The target is a DsrE family protein from Weissella soli.

Target sequence: MDVIFHIDETIKWPTVLSNLKHMNEWYKQTGTTGTIELLINGEAVEQAMKASDVNFTEMIDRNIKIAVCQNSLDQRQIAKEDLKDAVSLVVPSGVVELAIKQQQGYSYIKP

Starting nanobody, numbered sequentially along the chain: DVQLVESGGGLVQPGGSLRLSCAASESTLSRYTIAWYRQGPGEQRELVAVISKKGDTKYADSVKGRFTISRDNAKNMVYLLMSNLRPEDTAVYYCNRLYMRPWGQGTQVTVSS

In silico complex, binder last:
């Protein structure tokens, strides 16, 4: 089962992190396999920066794929080198990434 | 670079009120989700209140019903109105963009018992 989580508001980080944790635990408990991706766009890309206190370590430990929207970075003048090392990839457009993954059968979750 | 400056702290009696102010010198605060944090003696810094770009608010349980975060985008200010203050509210108070570094100097609030 493949899922893509979406965060675009900074205030949602605690909820999104909690939901990612619970989804991973359910995968482990049920023996479910597949990709868990987090797509970050809008203002939430600020917390993908090294200068942010949001801890990405648990997502890395749970093998969660972290994708960041290039358009959102450009709008905020954030360079790729300022992103946390944990960021798996930067996609040209967050909305396009969401559409492509849903077309590939990913379930969309916006907490 | 976004620099935020806290002010409005002081010494207050239990049950009293204070309004803290958060100002930006070079940036428009209306673009950001802003938070107030506090750090008491020997304690870790804790999140107290959050206000989103759209004005949605969230509070720590310890201050809910007593503290009010607000923003005035025309004045480029964010405020924390603290009412019914208790000795446990004694701390250095900081404002910042939610979950971002670096931190300002903060403003000291002291509630005498």
């Amino acid at each position: 089962m493949d899922v893509i989580f979406h965060i675009d508001e900074t205030i949602k980080w605690p909820t999104v992190l909690s939901n990612l944790k619970h989804m991973n635990e359910w995968y482990k408990q049920t023996g479910t396999t597949g990709t868990i991706e987090l797509l970050i766009n809008g203002e939430a890309v600020e917390q993908a920066m090294k200068a942010s206190d949001v801890n990405f370590t648990e997502m890395i430990d749970r093998n969660i794929k972290i994708a960041v929207c290039q358009n959102s970075l450009d709008q905020r003048q954030i360079a790729k080198e300022d992103l946390k090392d944990a960021v798996s990839l930067v996609v040209p457009s967050g909305v396009v990434e969401l559409a492509i993954k849903q077309q590939q059968g990913y379930s969309y979750i916006k907490p | 670079d976004v620099q935020l400056v806290e002010s409005g702290g002081g010494l207050v009696q239990p049950g009293g009120s204070l309004r803290l102010s958060c100002a930006a010198s070079e940036s428009t605060l209306s673009r950001y989700t802003i938070a107030w944090y506090r750090q008491g003696p020997g304690e870790q810094r804790e999140l107290v209140a959050v206000i989103s770009k759209k004005g949605d608010t969230k509070y720590a349980d310890s201050v809910k019903g007593r503290f009010t975060i607000s923003r005035d985008n025309a004045k480029n200010m964010v405020y924390l109105l603290m009412s019914n203050l208790r000795p446990e509210d004694t701390a250095v108070y900081y404002c910042n963009r939610l979950y971002m570094r670096p931190w300002g100097q903060g403003t000291q609030v002291t509630v005498s018992s």

All structures and binding changes here are computed predictions, not measurements.

In the binder, CDR1's Arg31 grazes target Gln75, while CDR3's Leu98 packs against target Thr10 and makes a backbone hydrogen bond to Gln47. Should I expect arginine 31 to alanine and leucine 98 to isoleucine to leave binding intact, or change it?

Result: Change it, for the worse, by prediction, so the starting design stays. Ile98 keeps leucine's contacts, but Ala31 has no steady partner. Target Glu43 trades a hydrogen bond with binder Thr33 for a salt bridge with binder Lys53. These small differences do not clearly explain the decline.

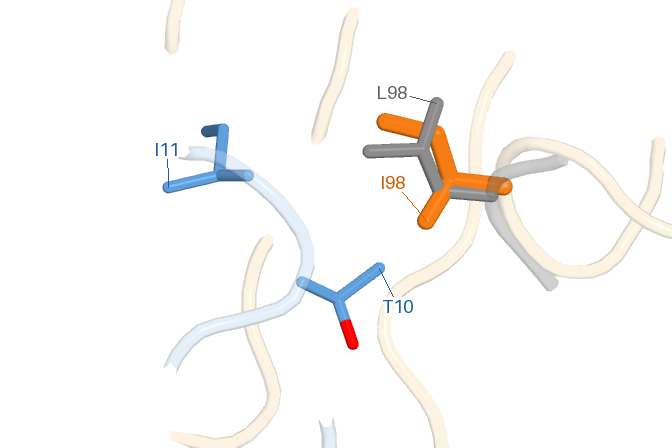
Leucine 98 to isoleucine near target Thr10 and Ile11, with the old side chain gray, the new one orange and target residues blue. In every panel, a dashed line is a polar contact in that particular model; some don't hold up in repeat predictions, and the text doesn't count them.

Binder Thr33, in CDR1, hydrogen-bonds to target Glu43, and binder Leu98 rests on target Thr10. Does threonine 33 to glutamine, with leucine 98 to aspartate, do anything to binding at all?

Result: Yes, it greatly weakens predicted binding, and no reliable pose emerges. Aspartate may be unwelcome near target Glu43 and Glu46, though the longer glutamine could also be responsible.

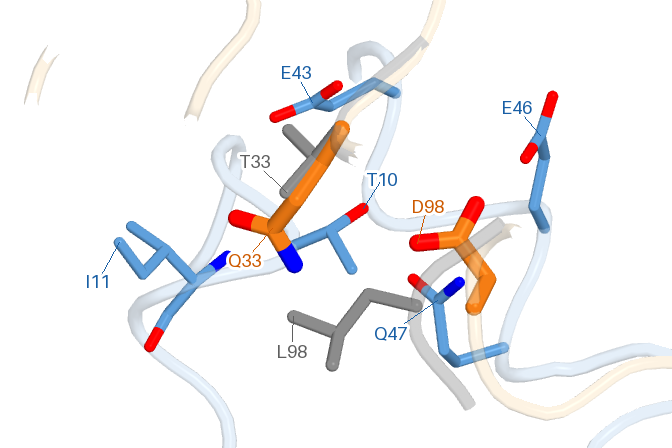
Leucine 98 to aspartate and threonine 33 to glutamine, overlaid on the earlier pose near target Thr10, Glu43 and Gln47.

In CDR3, binder Tyr99 packs against target Thr10, Trp13, Pro14, Gln47 and Val54, with backbone hydrogen bonds to Ser52 and Asp53. Binder Met100 lies against target Glu46, Ala51 and Ser52. How does tyrosine 99 to isoleucine, with methionine 100 to valine, look for binding?

Result: Poor; predicted binding deteriorates sharply, leaving the binder's placement uncertain. Both replacements are shorter and branch near the backbone, so they probably cannot cover the same surface.

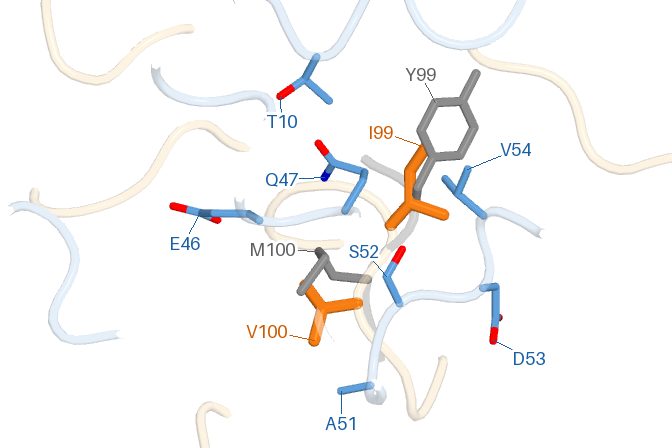
Tyrosine 99 to isoleucine and methionine 100 to valine near target Thr10, Glu46, Ala51 and Val54.

CDR3's Arg101 grips a target loop, hydrogen-bonding to the backbones of Lys50 and Ala51, packing against Ala51 and Asp53, and forming a salt bridge with Asp53. Is it correct to say that changing arginine 101 to valine and leucine 98, beside target Thr10, to phenylalanine outperforms the starting design?

Result: Incorrect; it is predicted to underperform badly. Phe98 adds packing against target Ile11, and binder residues 33, 52 and 53 gain contacts too. Val101, however, keeps only its contacts with target Ala51. Losing Asp53 may be costly, or the larger ring at 98 may fit awkwardly.

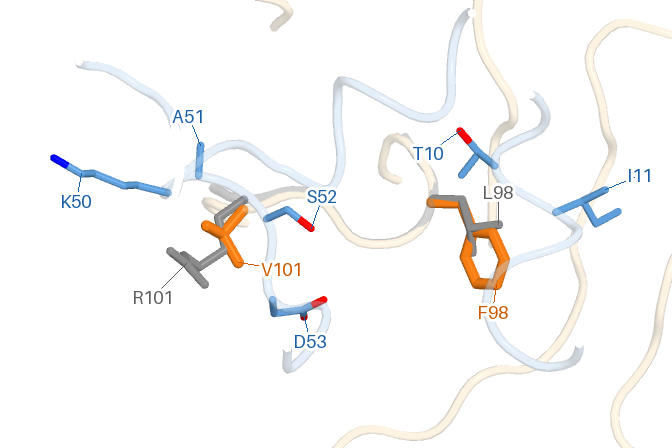
Arginine 101 to valine and leucine 98 to phenylalanine near target Thr10, Ile11, Ala51 and Asp53.

CDR2's Lys53 sits near the similarly charged target Arg76, and binder Tyr99 lies against target Trp13 and Pro14. Should I expect lysine 53 to asparagine and tyrosine 99 to aspartate to preserve binding, or change it?

Result: Change it, much for the worse, with no dependable complex predicted. Any relief from repulsion is probably outweighed by putting a small, charged group where a broad ring was packed.

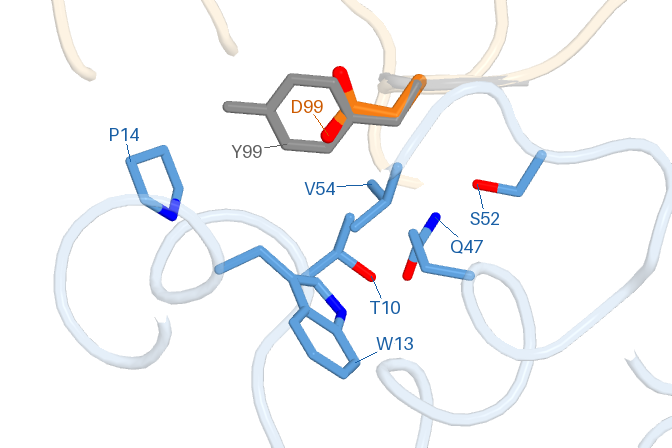
Tyrosine 99 to aspartate near target Thr10, Trp13, Pro14 and Val54.

Binder Tyr99 and Arg101 both hold the target loop around Ala51 and Asp53. Does tyrosine 99 to asparagine, with arginine 101 to tyrosine, do anything to binding?

Result: Yes, it weakens modelled binding severely, and the pose becomes uncertain. A ring two positions along apparently cannot make up for the one removed from 99.

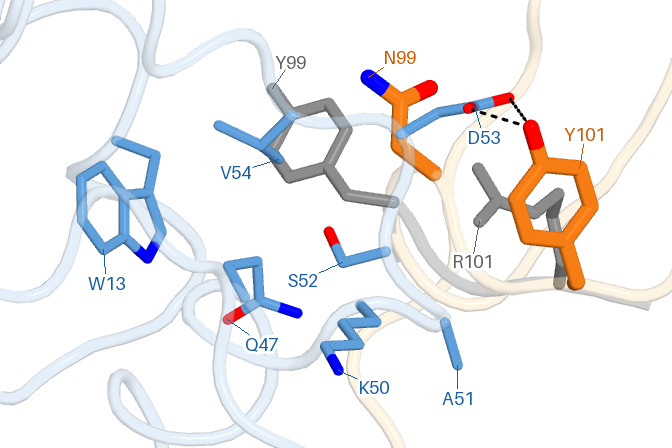
Tyrosine 99 to asparagine and arginine 101 to tyrosine near target Trp13, Ala51, Asp53 and Val54.

CDR2's Asp56 only brushes target Ile11, while binder Arg101 pairs with target Asp53. How does aspartate 56 to glutamate, with arginine 101 to leucine, look for binding?

Result: Promising: predicted binding improves, making this the best design so far. Leu101 gives up the salt bridge and the bond to target Lys50, but keeps the backbone bond to Ala51 and packs against both Ala51 and Asp53. Reach may therefore matter more than charge here. Glu56 approaches target Glu9, a like charge, and target Glu43 again swaps binder Thr33 for Lys53. The source of the gain is unclear.

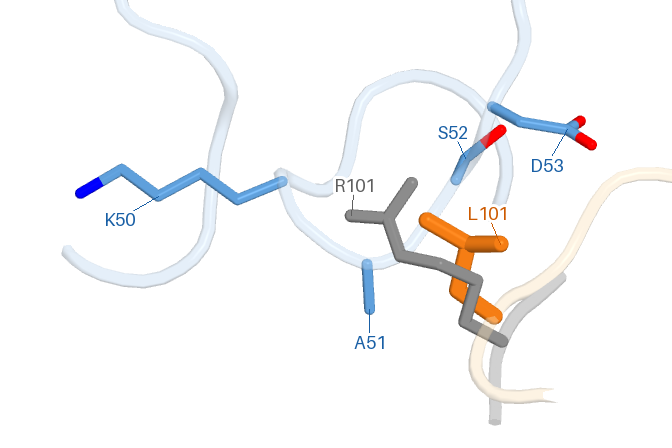
Arginine 101 to leucine near target Lys50, Ala51, Ser52 and Asp53.

Binder Lys53 now forms a salt bridge with target Glu43 while remaining near Arg76, and Tyr99 still lies against target Trp13 and Pro14. Is it correct that lysine 53 to arginine, with tyrosine 99 to leucine, outperforms the best design so far?

Result: Incorrect; the prediction falls far behind and settles on no clear pose. Arginine preserves the charge, so suspicion falls on leucine, which is hydrophobic but lacks tyrosine's length and flat face.

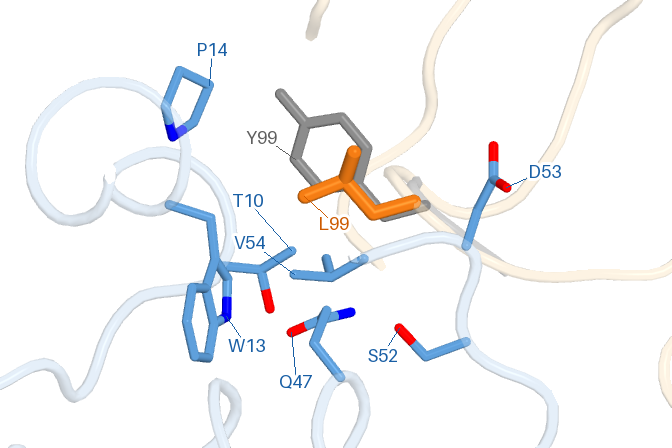
Tyrosine 99 to leucine near target Trp13, Pro14, Gln47 and Val54.

CDR1's Tyr32 packs against target Glu46, and binder Tyr99 spans target residues from Thr10 to Val54. Should I expect tyrosine 32 to tryptophan and tyrosine 99 to histidine to leave binding intact, or change it?

Result: Change it, with a large predicted loss and no trustworthy placement. Both positions stay aromatic, but histidine may be too small and polar, or tryptophan too bulky.

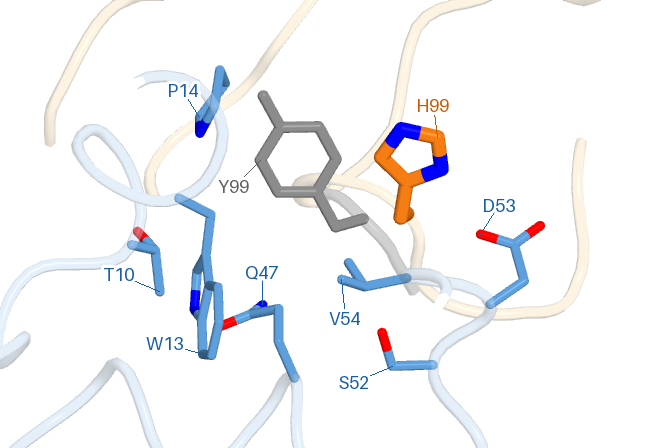
Tyrosine 99 to histidine near target Thr10, Trp13, Pro14 and Val54.

Binder Thr33 now makes only glancing contact with target Glu43, while Tyr99 keeps its broad packing. Does threonine 33 to arginine, with tyrosine 99 to glutamine, do anything to binding?

Result: Yes, it greatly weakens predicted binding, and the binder shifts. Arg33 forms salt bridges with target Glu43 and Glu46 and a hydrogen bond to Thr10. Gln99 keeps the backbone bonds but packs only against target Val54. Binder Trp103 gains a bond to target Asp53, while binder Val50 leaves target Ile11 and binder Lys53 loses its salt bridge. New charge pairs seem unable to repay the lost packing.

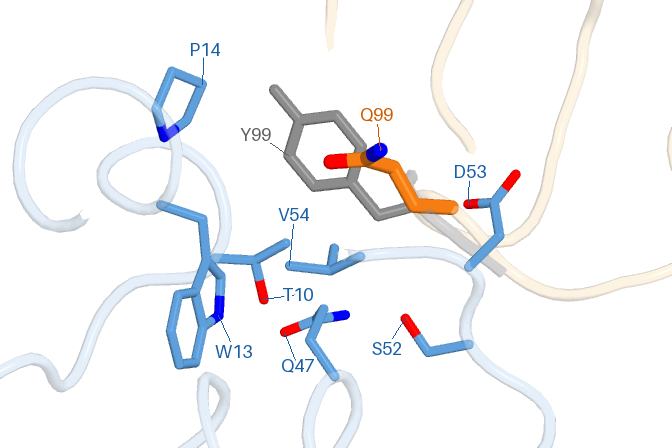
Tyrosine 99 to glutamine near target Trp13, Pro14, Asp53 and Val54.

Binder Leu98 and Tyr99 both touch target Thr10 and Gln47. How does leucine 98 to lysine, with tyrosine 99 to methionine, look for binding?

Result: Poor; modelled binding drops steeply, without a reliable pose. Lysine may be a poor match for a packing site, and flexible methionine probably cannot reproduce a rigid ring.

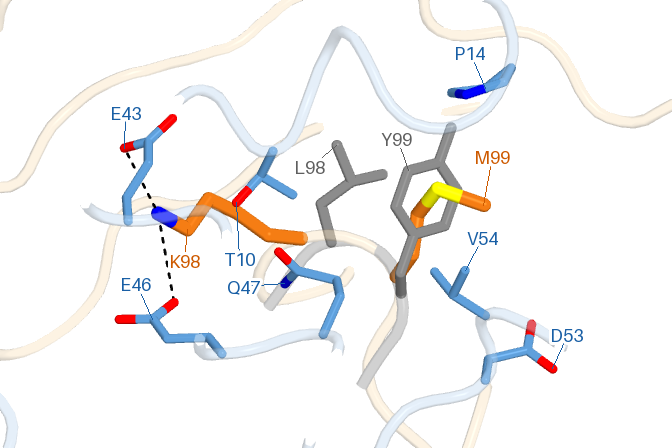
Tyrosine 99 to methionine and leucine 98 to lysine near target Thr10, Pro14, Glu43 and Gln47.

Binder Tyr32 and Leu98 rest on target Glu46 and Thr10, respectively. Is it correct that tyrosine 32 to asparagine, with leucine 98 to threonine, outperforms the best design so far?

Result: Incorrect; it is predicted to do far worse, with its placement unresolved. Both substitutions put small polar groups in packing positions, suggesting that Tyr99 needs support from other bulky residues.

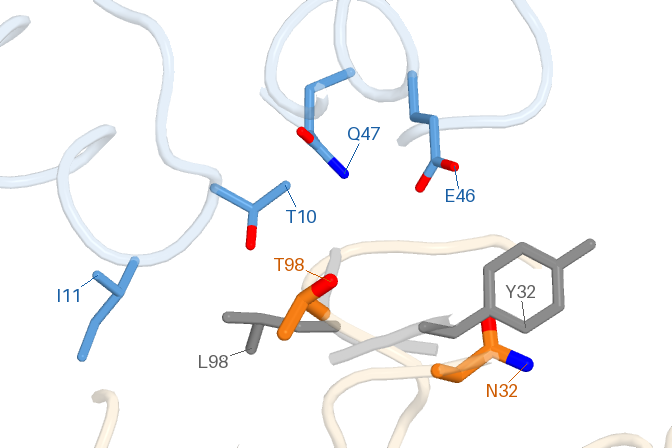
Leucine 98 to threonine and tyrosine 32 to asparagine near target Thr10, Ile11, Glu46 and Gln47.

Binder Tyr99 and Met100 together cover target residues including Trp13, Glu46 and Ala51. Should I expect tyrosine 99 to lysine and methionine 100 to serine to preserve binding, or change it?

Result: Change it, greatly for the worse, and no convincing complex is predicted. The pair removes much of CDR3's hydrophobic surface, which likely explains the loss.

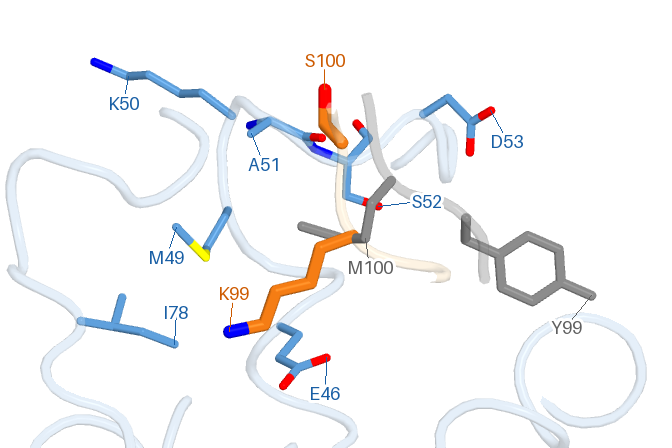
Tyrosine 99 to lysine and methionine 100 to serine, overlaid on the earlier pose near target Glu46, Ala51 and Asp53.

Binder Lys53 lies near target Glu43 and Arg76. CDR3's Arg97, initially paired with target Glu46, now has no steady partner. Does lysine 53 to serine, with arginine 97 to histidine, do anything to binding?

Result: Yes, it strengthens predicted binding, and both substitutions are kept. Ser53 hydrogen-bonds to target Glu43 through side chain and backbone, with no positive charge to repel Arg76. His97 packs against and hydrogen-bonds to target Glu46. CDR1 also engages more: Arg31 bonds to target Gln75's backbone, Tyr32 packs against target Arg76, and Thr33's backbone bonds to target Glu43, although binder Val50 loosens from target Ile11. The shorter side chains may let the surfaces sit closer.

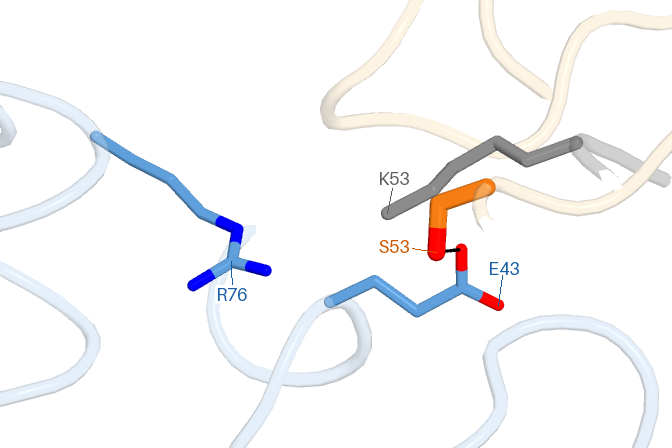
Lysine 53 to serine near target Glu43 and Arg76.

In CDR2, Val50 now just skims target Ile11, while Lys58 packs against it. How does valine 50 to leucine, with lysine 58 to methionine, look for binding?

Result: Unremarkable, with predicted binding about unchanged, so neither is kept. Leu50 packs against target Ile11 while Met58 largely lets go, and the two effects may cancel.

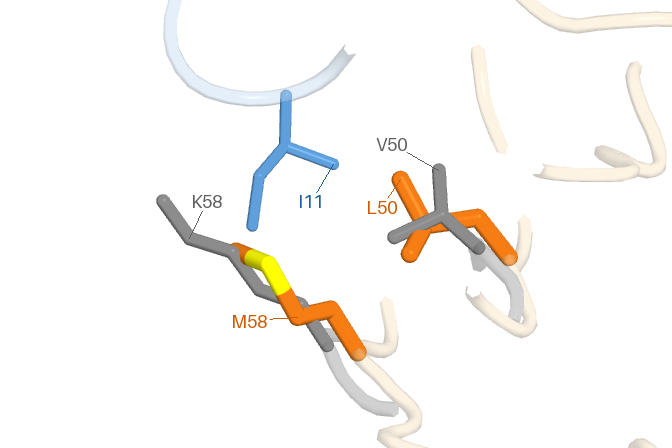
Valine 50 to leucine and lysine 58 to methionine near target Ile11.

Binder Tyr32 packs against target Glu46 and Arg76, while Thr33 touches target Thr10 and hydrogen-bonds to Glu43. Is it correct that tyrosine 32 to phenylalanine, with threonine 33 to serine, outperforms the best design so far?

Result: Correct; it is predicted to bind better, and both substitutions carry forward. Phe32 keeps the ring's packing, and Ser33 keeps the bonds to target Glu43 while losing Thr10. Tyrosine's hydroxyl and threonine's methyl appear dispensable, but the contacts do not explain the gain.

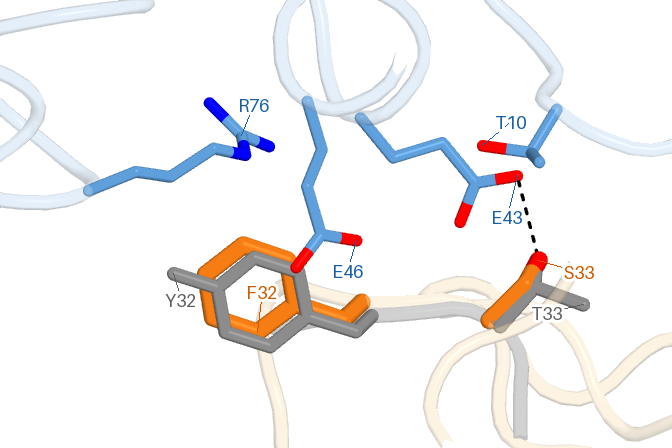
Tyrosine 32 to phenylalanine and threonine 33 to serine near target Thr10, Glu43, Glu46 and Arg76.

Binder Val50 again packs against target Ile11, and Leu101 touches target Asp53 and bonds to Ala51 through its backbone. Should I expect valine 50 to leucine and leucine 101 to valine to leave binding intact, or change it?

Result: Change it, far for the worse, with no secure pose predicted. Leu50 was tolerated earlier, whereas Val101 has already appeared in a much poorer variant. Valine's short reach is the likelier cause, though it is never tested alone.

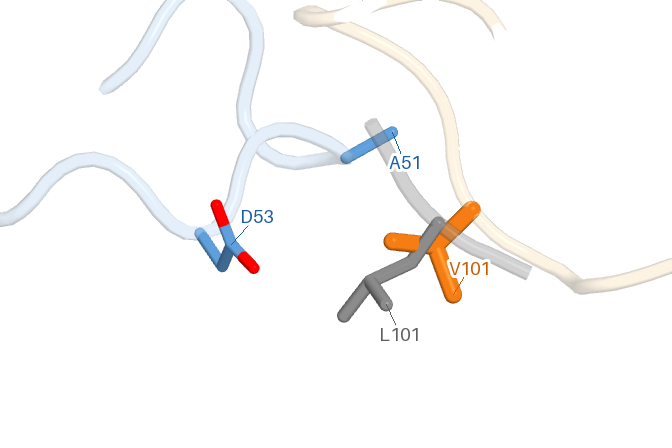
Leucine 101 to valine, overlaid on the earlier pose near target Ala51 and Asp53.

The best design overall carries Phe32, Ser33, Ser53, Glu56, His97 and Leu101. It has a confidently modelled interface and is predicted to bind far better than the starting nanobody.

Final sequence: DVQLVESGGGLVQPGGSLRLSCAASESTLSRFSIAWYRQGPGEQRELVAVISSKGETKYADSVKGRFTISRDNAKNMVYLLMSNLRPEDTAVYYCNHLYMLPWGQGTQVTVSS

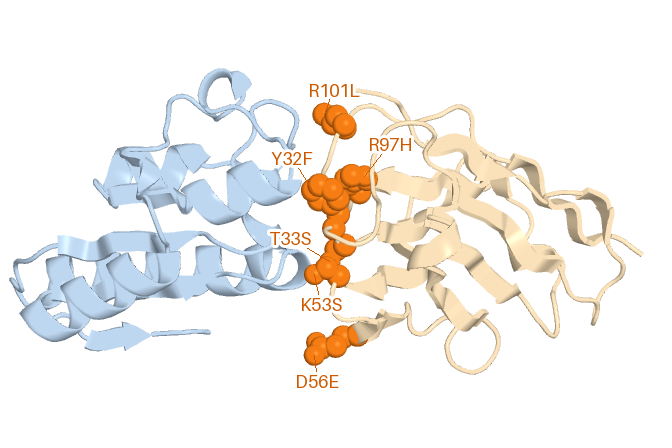
The final complex, with the target pale blue, the binder pale orange and side chains that differ from the start as orange spheres.

What does this target want from a binder? The predictions favor a hydrophobic CDR3, centered on Tyr99 against target Thr10, Trp13, Pro14, Gln47 and Val54, with backbone bonds to the target's Ala51–Asp53 loop. Every variant replacing that tyrosine fares far worse, though each carries a second substitution. Around it, they favor binder Leu98, Met100 and Leu101 for packing.

At target Glu43 and Glu46, the predictions favor compact hydrogen-bonding side chains: serines at binder positions 33 and 53, and histidine at 97. Binder Phe32 covers target Glu46 and Arg76, binder Arg31 reaches target Gln75 and Arg76, and binder positions 50 and 58 flank target Ile11 with some apparent latitude. The predictions argue against small or charged replacements at binder positions 98 to 100, valine at 101, and giving up packing to gain salt bridges.